Mutating a nanobody against a Bacillus DUF960 domain-containing protein

The starting design is a 117-residue nanobody, modelled with all three CDR loops and part of its framework resting against a DUF960 domain-containing protein from Bacillus. Every structure and outcome here comes from computation, with no assay behind it.

Target sequence: MANELNISGVSPILLQHIKKWRLYRETDRDAIYTIELAAVYHSRTIVVLFKDVSAVTIRDMETLSDLSDGLLHIEMQPQGMYLVEEWEEQTFRFYCRQYEVTEVE

Starting nanobody: EVQLVESGGGLVQPGRSLTLSCAASGSVTSFYYDGWYRQAPGKQRELVAAIARRSTKYADSVKGRFTISRDNAKNSIYLQMNSLRPEDTALYYCARLSFSDPFDEYWGQGTQVTVSS

Predicted complex (target, then binder):
Amino acid sequence: MANELNISGVSPILLQHIKKWRLYRETDRDAIYTIELAAVYHSRTIVVLFKDVSAVTIRDMETLSDLSDGLLHIEMQPQGMYLVEEWEEQTFRFYCRQYEVTEVE
Amino acid sequence: EVQLVESGGGLVQPGRSLTLSCAASGSVTSFYYDGWYRQAPGKQRELVAAIARRSTKYADSVKGRFTISRDNAKNSIYLQMNSLRPEDTALYYCARLSFSDPFDEYWGQGTQVTVSS
Repeated sequence: MANELNISGVSPILLQHIKKWRLYRETDRDAIYTIELAAVYHSRTIVVLFKDVSAVTIRDMETLSDLSDGLLHIEMQPQGMYLVEEWEEQTFRFYCRQYEVTEVE
Repeated sequence: EVQLVESGGGLVQPGRSLTLSCAASGSVTSFYYDGWYRQAPGKQRELVAAIARRSTKYADSVKGRFTISRDNAKNSIYLQMNSLRPEDTALYYCARLSFSDPFDEYWGQGTQVTVSS
């Protein structure tokens, strides 16, 4: 589709506001964790599920919730994992194996 | 619509300095992000330095040697490259992200930097 969201690449994308942040696992039988990020992007809500996350760093919860016009960057690394980070305030940084994007609206 | 033109590349000896310039023209709105990227033969394009509203970011390989700056009055973005090394050899591109609706990325055509004896 011509308007499919492709949010990985060499350039960051603008996150105007973070609406939801969750870190969880789907099952208690392993340590595979998911981060759900719901954010305002181009005045619309997107939800990104980052699957199989590791090396998670969050600056602090207040900075995460107060983020305004942050820069989300997702880039495939040579080892086959995505590096996910927020550049403006360094609000978060982690790796994930894959991610899914859904536009809510 | 924004057009970006890079300049200042060239052949230099290791240890020397260069300043790259990126002149922007065309219709301009608020910008949150300008960046310099580079691509060496056989490698993927990589971020070198970025300047946003409140922050700057540098690739680890250039931190302490390269400095990005922006002059909004001249609508220009600069990359000061000091202590150049042969591994800095690449085609250098500037980029600007427009946060208007729709979202747009603008890229220059690149300027070559070659560091060799």

Numbering runs sequentially along each chain, not by an antibody scheme. In CDR1, Tyr32 and Tyr33 cover a mostly hydrophobic target patch that includes Pro12, Leu14, Leu71 and Trp87. In CDR2, Arg54, Ser55 and Lys57 meet the target's acidic stretch from Glu85 to Glu89. CDR3, including Leu97, Phe99, Phe103 and Glu105, reaches from target Ser11 across to His42. Framework residues lean on target Val10 and Trp87.

Round 1 mutates serine 55 to lysine and lysine 57 to glycine. The serine hydrogen-bonds to the backbone of target Trp87, while the lysine lies against that tryptophan and pairs with target Glu85. Predicted affinity falls relative to the start, which remains the running best. The variant cannot be placed reliably, so losing those contacts is only a plausible cause.

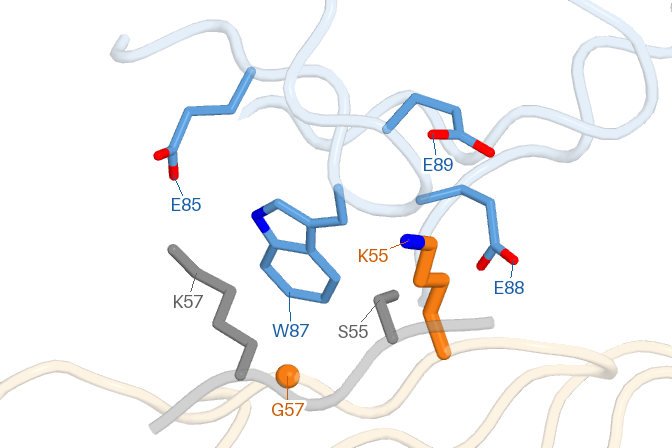
Serine 55 to lysine and lysine 57 to glycine near target Glu85 and Trp87, with old side chains gray, new ones orange and target residues blue. Here and below, any dashes link polar atoms that lie close in one sampled model; the text follows the consensus of the predictions, so the two can differ.

Round 2 changes aspartate 101 to serine and proline 102 to leucine in CDR3. The aspartate has no stable contact, and the proline only grazes target His42. After these mutations, the binder shows a large predicted gain in affinity and becomes the running best. Contacts at both positions are unchanged and don't explain it. Removing a negative charge may suit this acidic target, or removing proline may relax the loop.

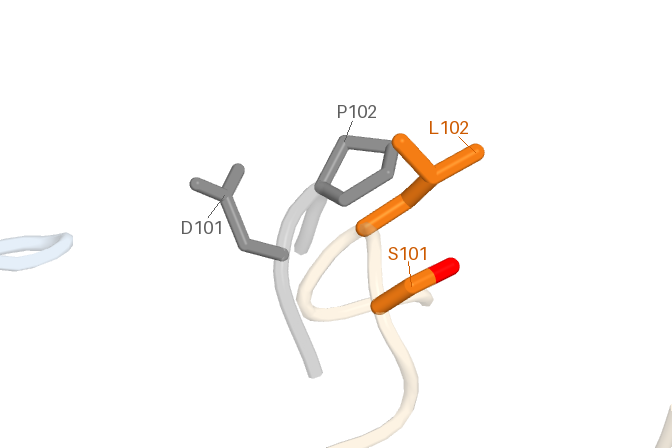
Aspartate 101 to serine and proline 102 to leucine, with no target residue near enough to draw.

Round 3 tries tyrosine 33 to tryptophan, arginine 54 to glycine and phenylalanine 103 to glutamate. On the target, the tyrosine touches Pro12 and Trp87, the arginine Glu88 and Glu89, and the phenylalanine Leu14 and His42. This variant is predicted to associate far less readily than the running best. The binder shifts, its Trp33 trades target Trp87 for Leu71, and positions 54 and 103 disengage. Lost charge pairing and lost packing probably both contribute.

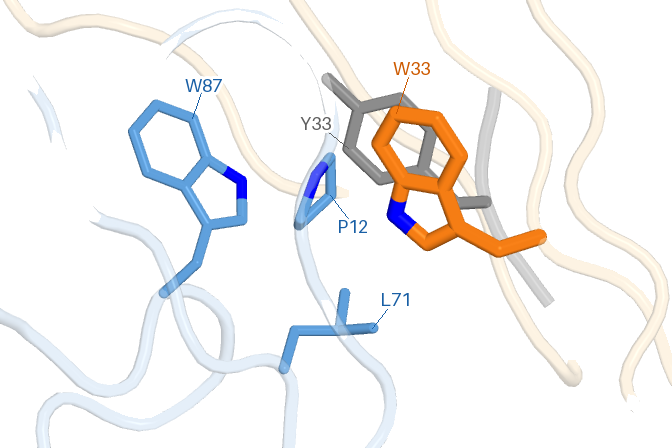
Tyrosine 33 to tryptophan beside target Pro12, Leu71 and Trp87.

Round 4 combines arginine 54 to proline, lysine 57 to histidine and leucine 97 to phenylalanine. The first two form salt bridges with target Glu89 and Glu85 respectively, and the leucine rests on target Ser11 and Pro12. The modelled interaction loses much of its strength against the running best. No trustworthy pose emerges, though giving up two positive charges beside acidic residues looks costly.

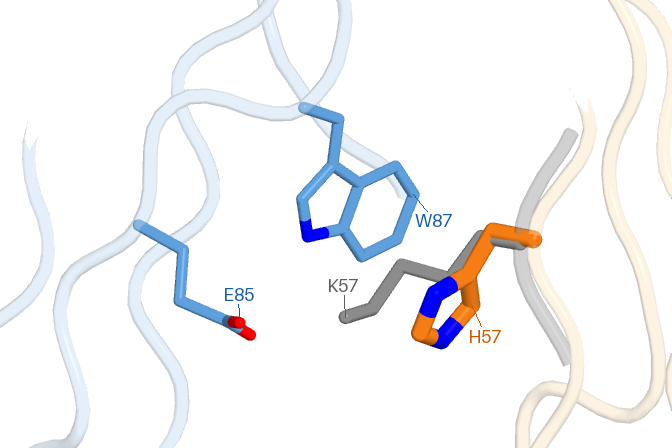
Lysine 57 to histidine, overlaid on the earlier pose, near target Glu85 and Trp87.

Round 5 mutates tyrosine 33 to phenylalanine, leucine 102 to valine and phenylalanine 103 to leucine. The tyrosine sits on target Pro12 and Trp87, the leucine brushes target His42, and the phenylalanine covers target Leu14 and His42. The set seems to help predicted binding, and it carries forward as the running best. Binder Phe33 keeps both partners, suggesting the hydroxyl is dispensable. In CDR3, Val102 has no steady contact, Leu103 stays on target His42, and Phe99 now reaches that histidine too. Smaller neighbours may let it settle there, but no single mutation can take the credit.

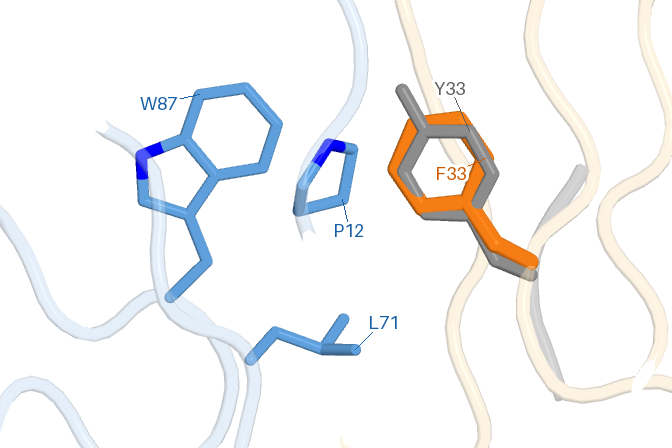
Tyrosine 33 to phenylalanine beside target Pro12, Leu71 and Trp87.

Round 6 changes arginine 53 to lysine and lysine 57 to tyrosine. The arginine pairs with target Asp69 and bonds through its backbone to target Glu88, while the lysine lies on target Trp87. Computed affinity falls relative to the running best. Both replacements keep those contacts, but binder Leu97 leaves target Ser11 and Pro12, and binder Tyr37 switches hydrogen-bond partners, so the cost may be indirect.

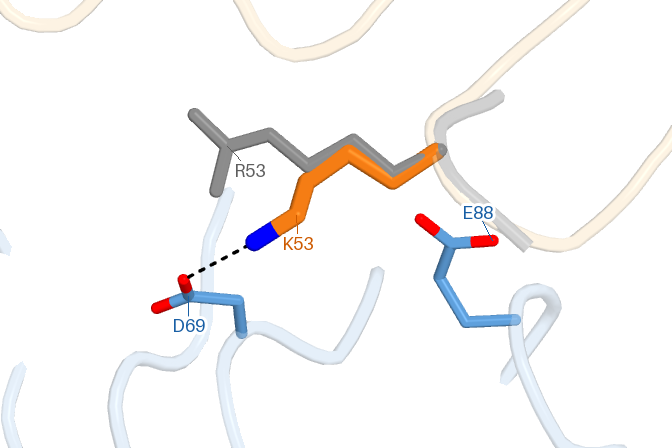
Arginine 53 to lysine near target Asp69 and Glu88.

Round 7 tries lysine 57 to glutamine and glutamate 105 to histidine. The lysine rests on target Trp87, and the glutamate just reaches target Ser11. After this pair, the binder is expected to show a large loss in affinity. Its Gln57 and His105 pack against those same partners, although binder Ser55 loses a hydrogen bond to target Glu88. The lysine's charge may matter, but the contacts hardly explain so large a drop.

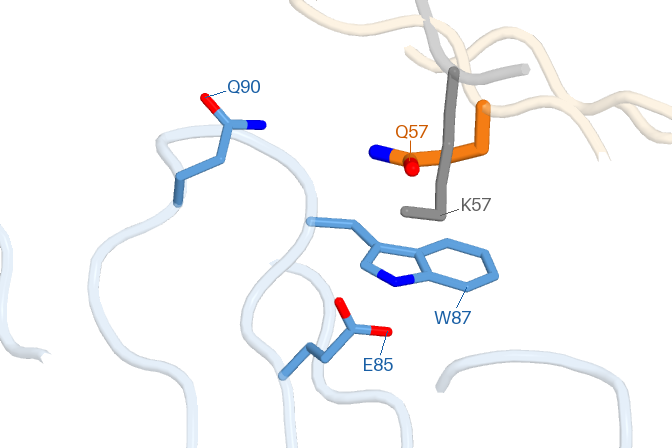
Lysine 57 to glutamine near target Glu85, Trp87 and Gln90.

Round 8 pairs phenylalanine 33 to serine with serine 100 to glutamate. The ring covers target Pro12 and Trp87, and the serine's backbone bonds to target His42. The variant is predicted to associate much less readily than the running best. Binder Ser33 only skims target Pro12 and Leu71, and Glu100 loses the bond. A small polar residue probably leaves the hydrophobic patch underfilled, and added negative charge may hurt too.

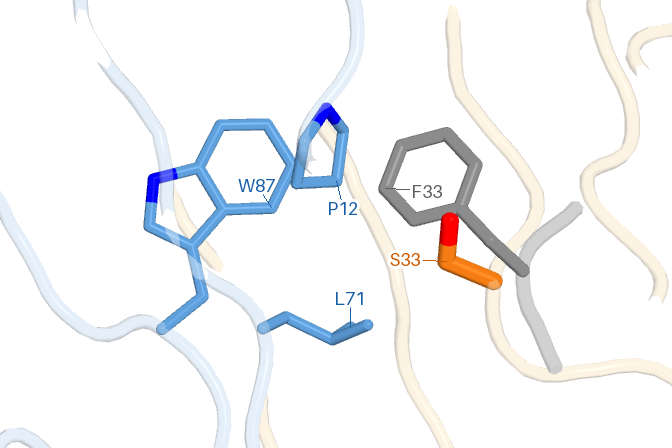
Phenylalanine 33 to serine beside target Pro12, Leu71 and Trp87.

Round 9 mutates phenylalanine 33 to methionine, serine 55 to glycine and phenylalanine 99 to leucine. On the target, the first ring covers Pro12 and Trp87, the serine bonds to Trp87 and Glu88, and the second ring spans Leu14, Gln16 and His42. The computed interaction weakens greatly against the running best. The pose is uncertain, but two flat rings and a bonding hydroxyl are presumably hard to replace.

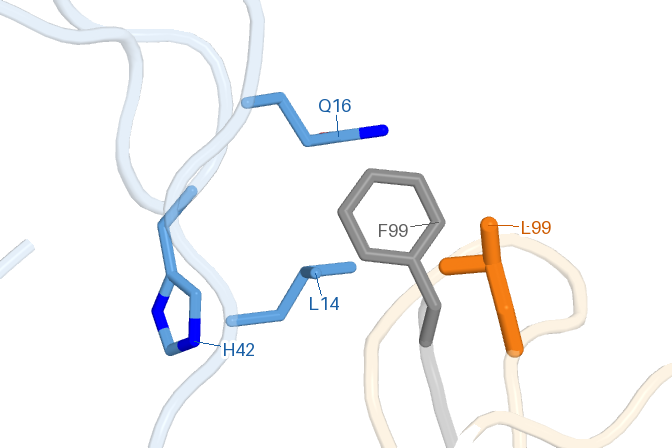
Phenylalanine 99 to leucine near target Leu14, Gln16 and His42.

Round 10 changes tyrosine 32 to glycine, arginine 54 to tyrosine and lysine 57 to isoleucine. The tyrosine lies on target Leu14 and Leu71, and the lysine on target Trp87. The arginine bonds to the target backbone at Ser68 and Asp69 while holding Glu88 and Glu89. This seems to hurt predicted binding badly. The binder shifts, its Gly32 loses contact, and its Tyr54 lies against the glutamates without a salt bridge, though Ile57 keeps the tryptophan contact. Packing alone probably cannot replace the polar network.

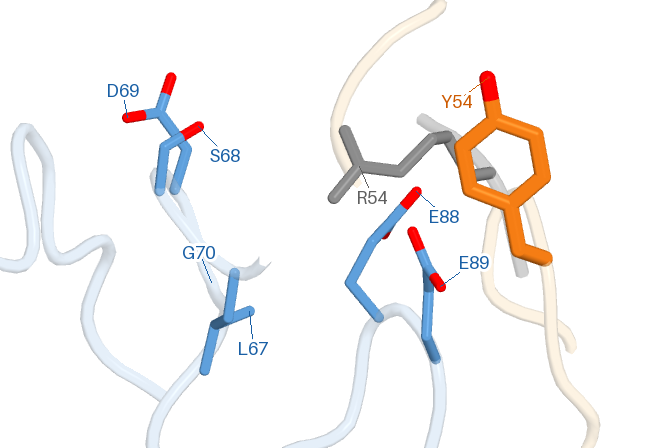
Arginine 54 to tyrosine among target Ser68, Asp69, Glu88 and Glu89.

Round 11 tries arginine 54 to glycine and phenylalanine 99 to leucine. The arginine links the target's Asp69 and Glu88 loops, and the ring spans target Leu14, Gln16 and His42. Predicted affinity falls steeply relative to the running best. The glycine scarcely reaches target Glu88, and the leucine retains only target Leu14. Binder Arg53 rearranges to pair with target Glu88, apparently without making up the difference.

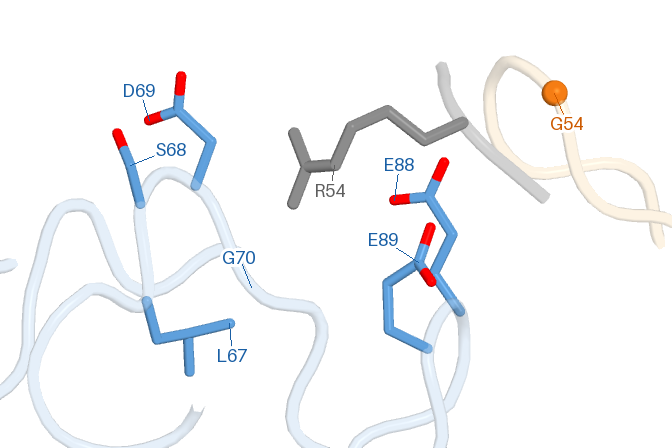
Arginine 54 to glycine among target Ser68, Asp69, Glu88 and Glu89.

Round 12 combines tyrosine 32 to arginine, phenylalanine 99 to leucine and serine 100 to tyrosine. The two rings together cover target Leu14, Gln16, His42 and Leu71, and the serine's backbone bonds to the histidine. Afterward, the binder shows a large computed loss in affinity. Its Arg32 finds target Asp69 and Glu88, but its Leu99 merely grazes target Leu14 and its Tyr100 has no stable partner. A new salt bridge appears poor compensation for the lost hydrophobic cover.

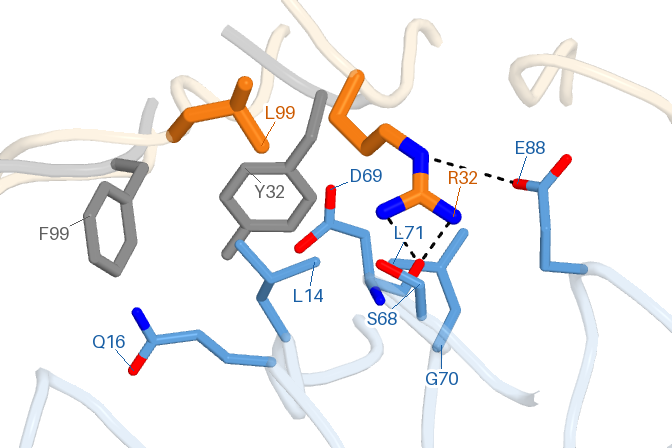
Tyrosine 32 to arginine and phenylalanine 99 to leucine near target Leu14, Asp69, Leu71 and Glu88.

Round 13 mutates arginine 53 to serine and leucine 103 to isoleucine. The arginine pairs with target Asp69, and the leucine touches target His42. The variant is predicted to associate about as readily as the running best, which stays in place. Binder Ser53 keeps the backbone bond to target Glu88, while the salt bridge goes, as does packing on the histidine from positions 99 and 103. Those contacts seem to count for little, unless the mutations offset each other.

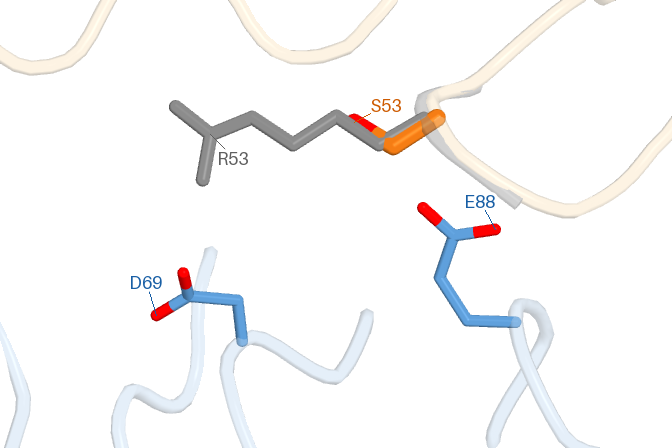
Arginine 53 to serine near target Asp69 and Glu88.

Round 14 changes phenylalanine 33 to asparagine and arginine 54 to lysine. The ring sits on target Pro12 and Trp87, and the arginine bridges the two acidic target loops. The modelled interaction loses a great deal of strength, and no dependable pose results. Since charge is preserved, the likely costs are a polar amide on a hydrophobic patch and lysine's more limited hydrogen bonding.

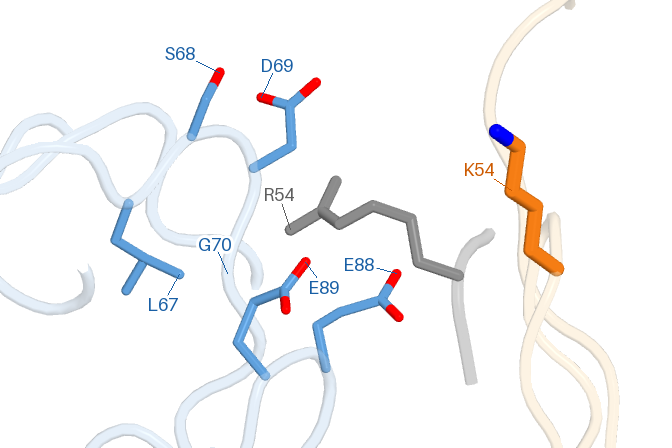
Arginine 54 to lysine, overlaid on the earlier pose, near target Ser68, Asp69, Glu88 and Glu89.

Round 15 tries arginine 54 to serine, serine 101 to aspartate and leucine 103 to phenylalanine. The arginine holds both acidic target loops, the serine has no steady partner, and the leucine meets target His42. The combination seems to hurt predicted binding severely. Binder Ser54 bonds only to target Glu88, while the two restored starting residues leave their positions' contacts unchanged. The broken bridge is a likely cause, perhaps alongside the returning negative charge.

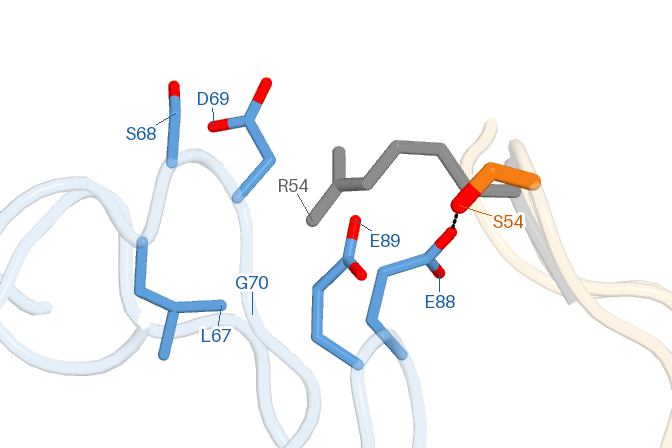
Arginine 54 to serine among target Ser68, Asp69, Glu88 and Glu89.

Round 16 combines alanine 52 to histidine, arginine 54 to serine and leucine 97 to isoleucine. The alanine lightly touches target Leu71 and Glu88, the arginine spans the acidic loops, and the leucine rests on target Ser11 and Pro12. Expected affinity falls far below the running best. The placement is too uncertain to read, but histidine may crowd the interface just as the arginine's bonds are removed.

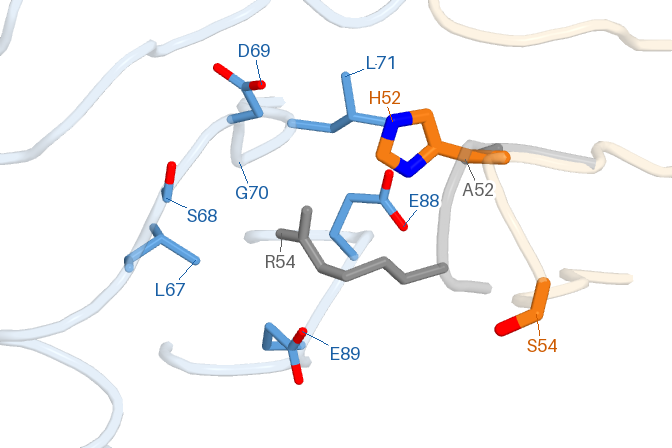
Alanine 52 to histidine and arginine 54 to serine, overlaid on the earlier pose, near target Asp69, Leu71 and Glu88.

Round 17 mutates phenylalanine 33 to arginine and serine 100 to glutamate. The ring lies on target Pro12 and Trp87, and the serine's backbone bonds to target His42. After these changes, the binder shows a large predicted loss in affinity, with no convincing pose. Burying a charge against the hydrophobic patch is probably unfavorable, although the glutamate could share the blame.

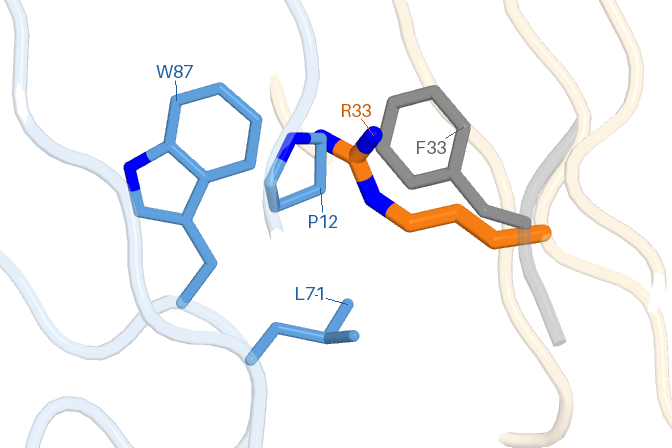
Phenylalanine 33 to arginine, overlaid on the earlier pose, beside target Pro12, Leu71 and Trp87.

Round 18 changes tyrosine 32 to methionine and serine 100 to threonine. The tyrosine covers target Leu14 and Leu71, and the serine makes its backbone bond to target His42. The variant is expected to associate far less readily than the running best. Threonine preserves the bond, whereas methionine only brushes target Leu14, Asp69 and Leu71, making the missing ring the likelier cause.

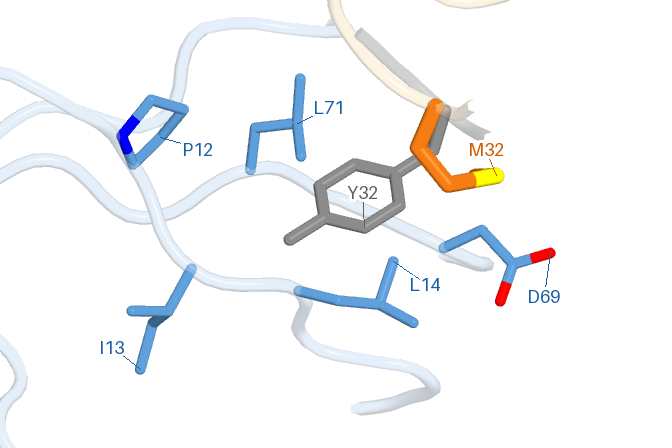
Tyrosine 32 to methionine near target Leu14, Asp69 and Leu71.

Round 19 tries arginine 54 to lysine, leucine 97 to tyrosine and glutamate 105 to leucine. The arginine ties the acidic loops together, the leucine touches target Ser11 and Pro12, and the glutamate grazes that serine. The predicted interaction loses strength against the running best. In a shifted pose, the lysine keeps target Glu88 and Glu89 but drops Ser68 and Asp69. The tyrosine bonds to the target backbone at Pro12 and Leu14, and the new leucine covers target Val10 and Ser11. These gains may only partly offset the lost CDR2 bonds, including those from binder Ser55 to target Glu88.

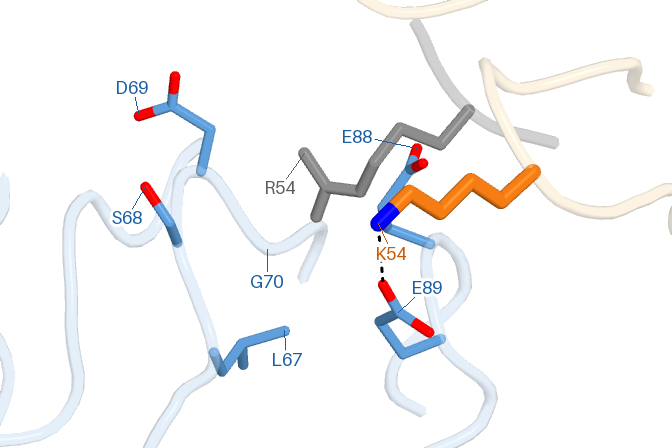
Arginine 54 to lysine among target Ser68, Asp69, Glu88 and Glu89.

The best design overall comes from round 5. Relative to the start, it carries tyrosine 33 to phenylalanine, aspartate 101 to serine, proline 102 to valine and phenylalanine 103 to leucine. It is predicted to bind far better than the start, with moderate confidence in the modelled interface.

Final nanobody: EVQLVESGGGLVQPGRSLTLSCAASGSVTSFYFDGWYRQAPGKQRELVAAIARRSTKYADSVKGRFTISRDNAKNSIYLQMNSLRPEDTALYYCARLSFSSVLDEYWGQGTQVTVSS

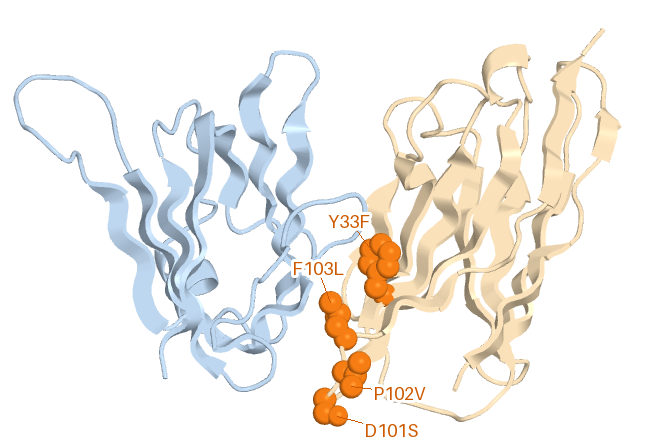
The whole final complex, target pale blue and binder pale orange, with side chains that differ from the start as orange spheres.

The predictions favor aromatic cover over the target's hydrophobic patch: binder Tyr32 on target Leu14 and Leu71, binder Phe33 on target Pro12 and Trp87, and binder Phe99 across target Leu14, Gln16 and His42. Beside that patch they favor a positive, hydrogen-bonding CDR2, with Arg54 bridging the two acidic loops, Ser55 bonding to target Glu88, and Lys57 lying along target Trp87. The binder's Leu97 and its framework Tyr37, Leu47 and Trp107 add packing, though the framework goes untested.

They also favor uncharged, non-proline residues at binder positions 101 and 102, and allow some latitude at 53 and 103. They disfavor removing the rings at 32, 33 or 99, putting polar or oversized residues at 33, replacing Arg54 or Lys57, and adding acidic residues to CDR3. Every round changes several residues together, so each of these single-position preferences remains an inference.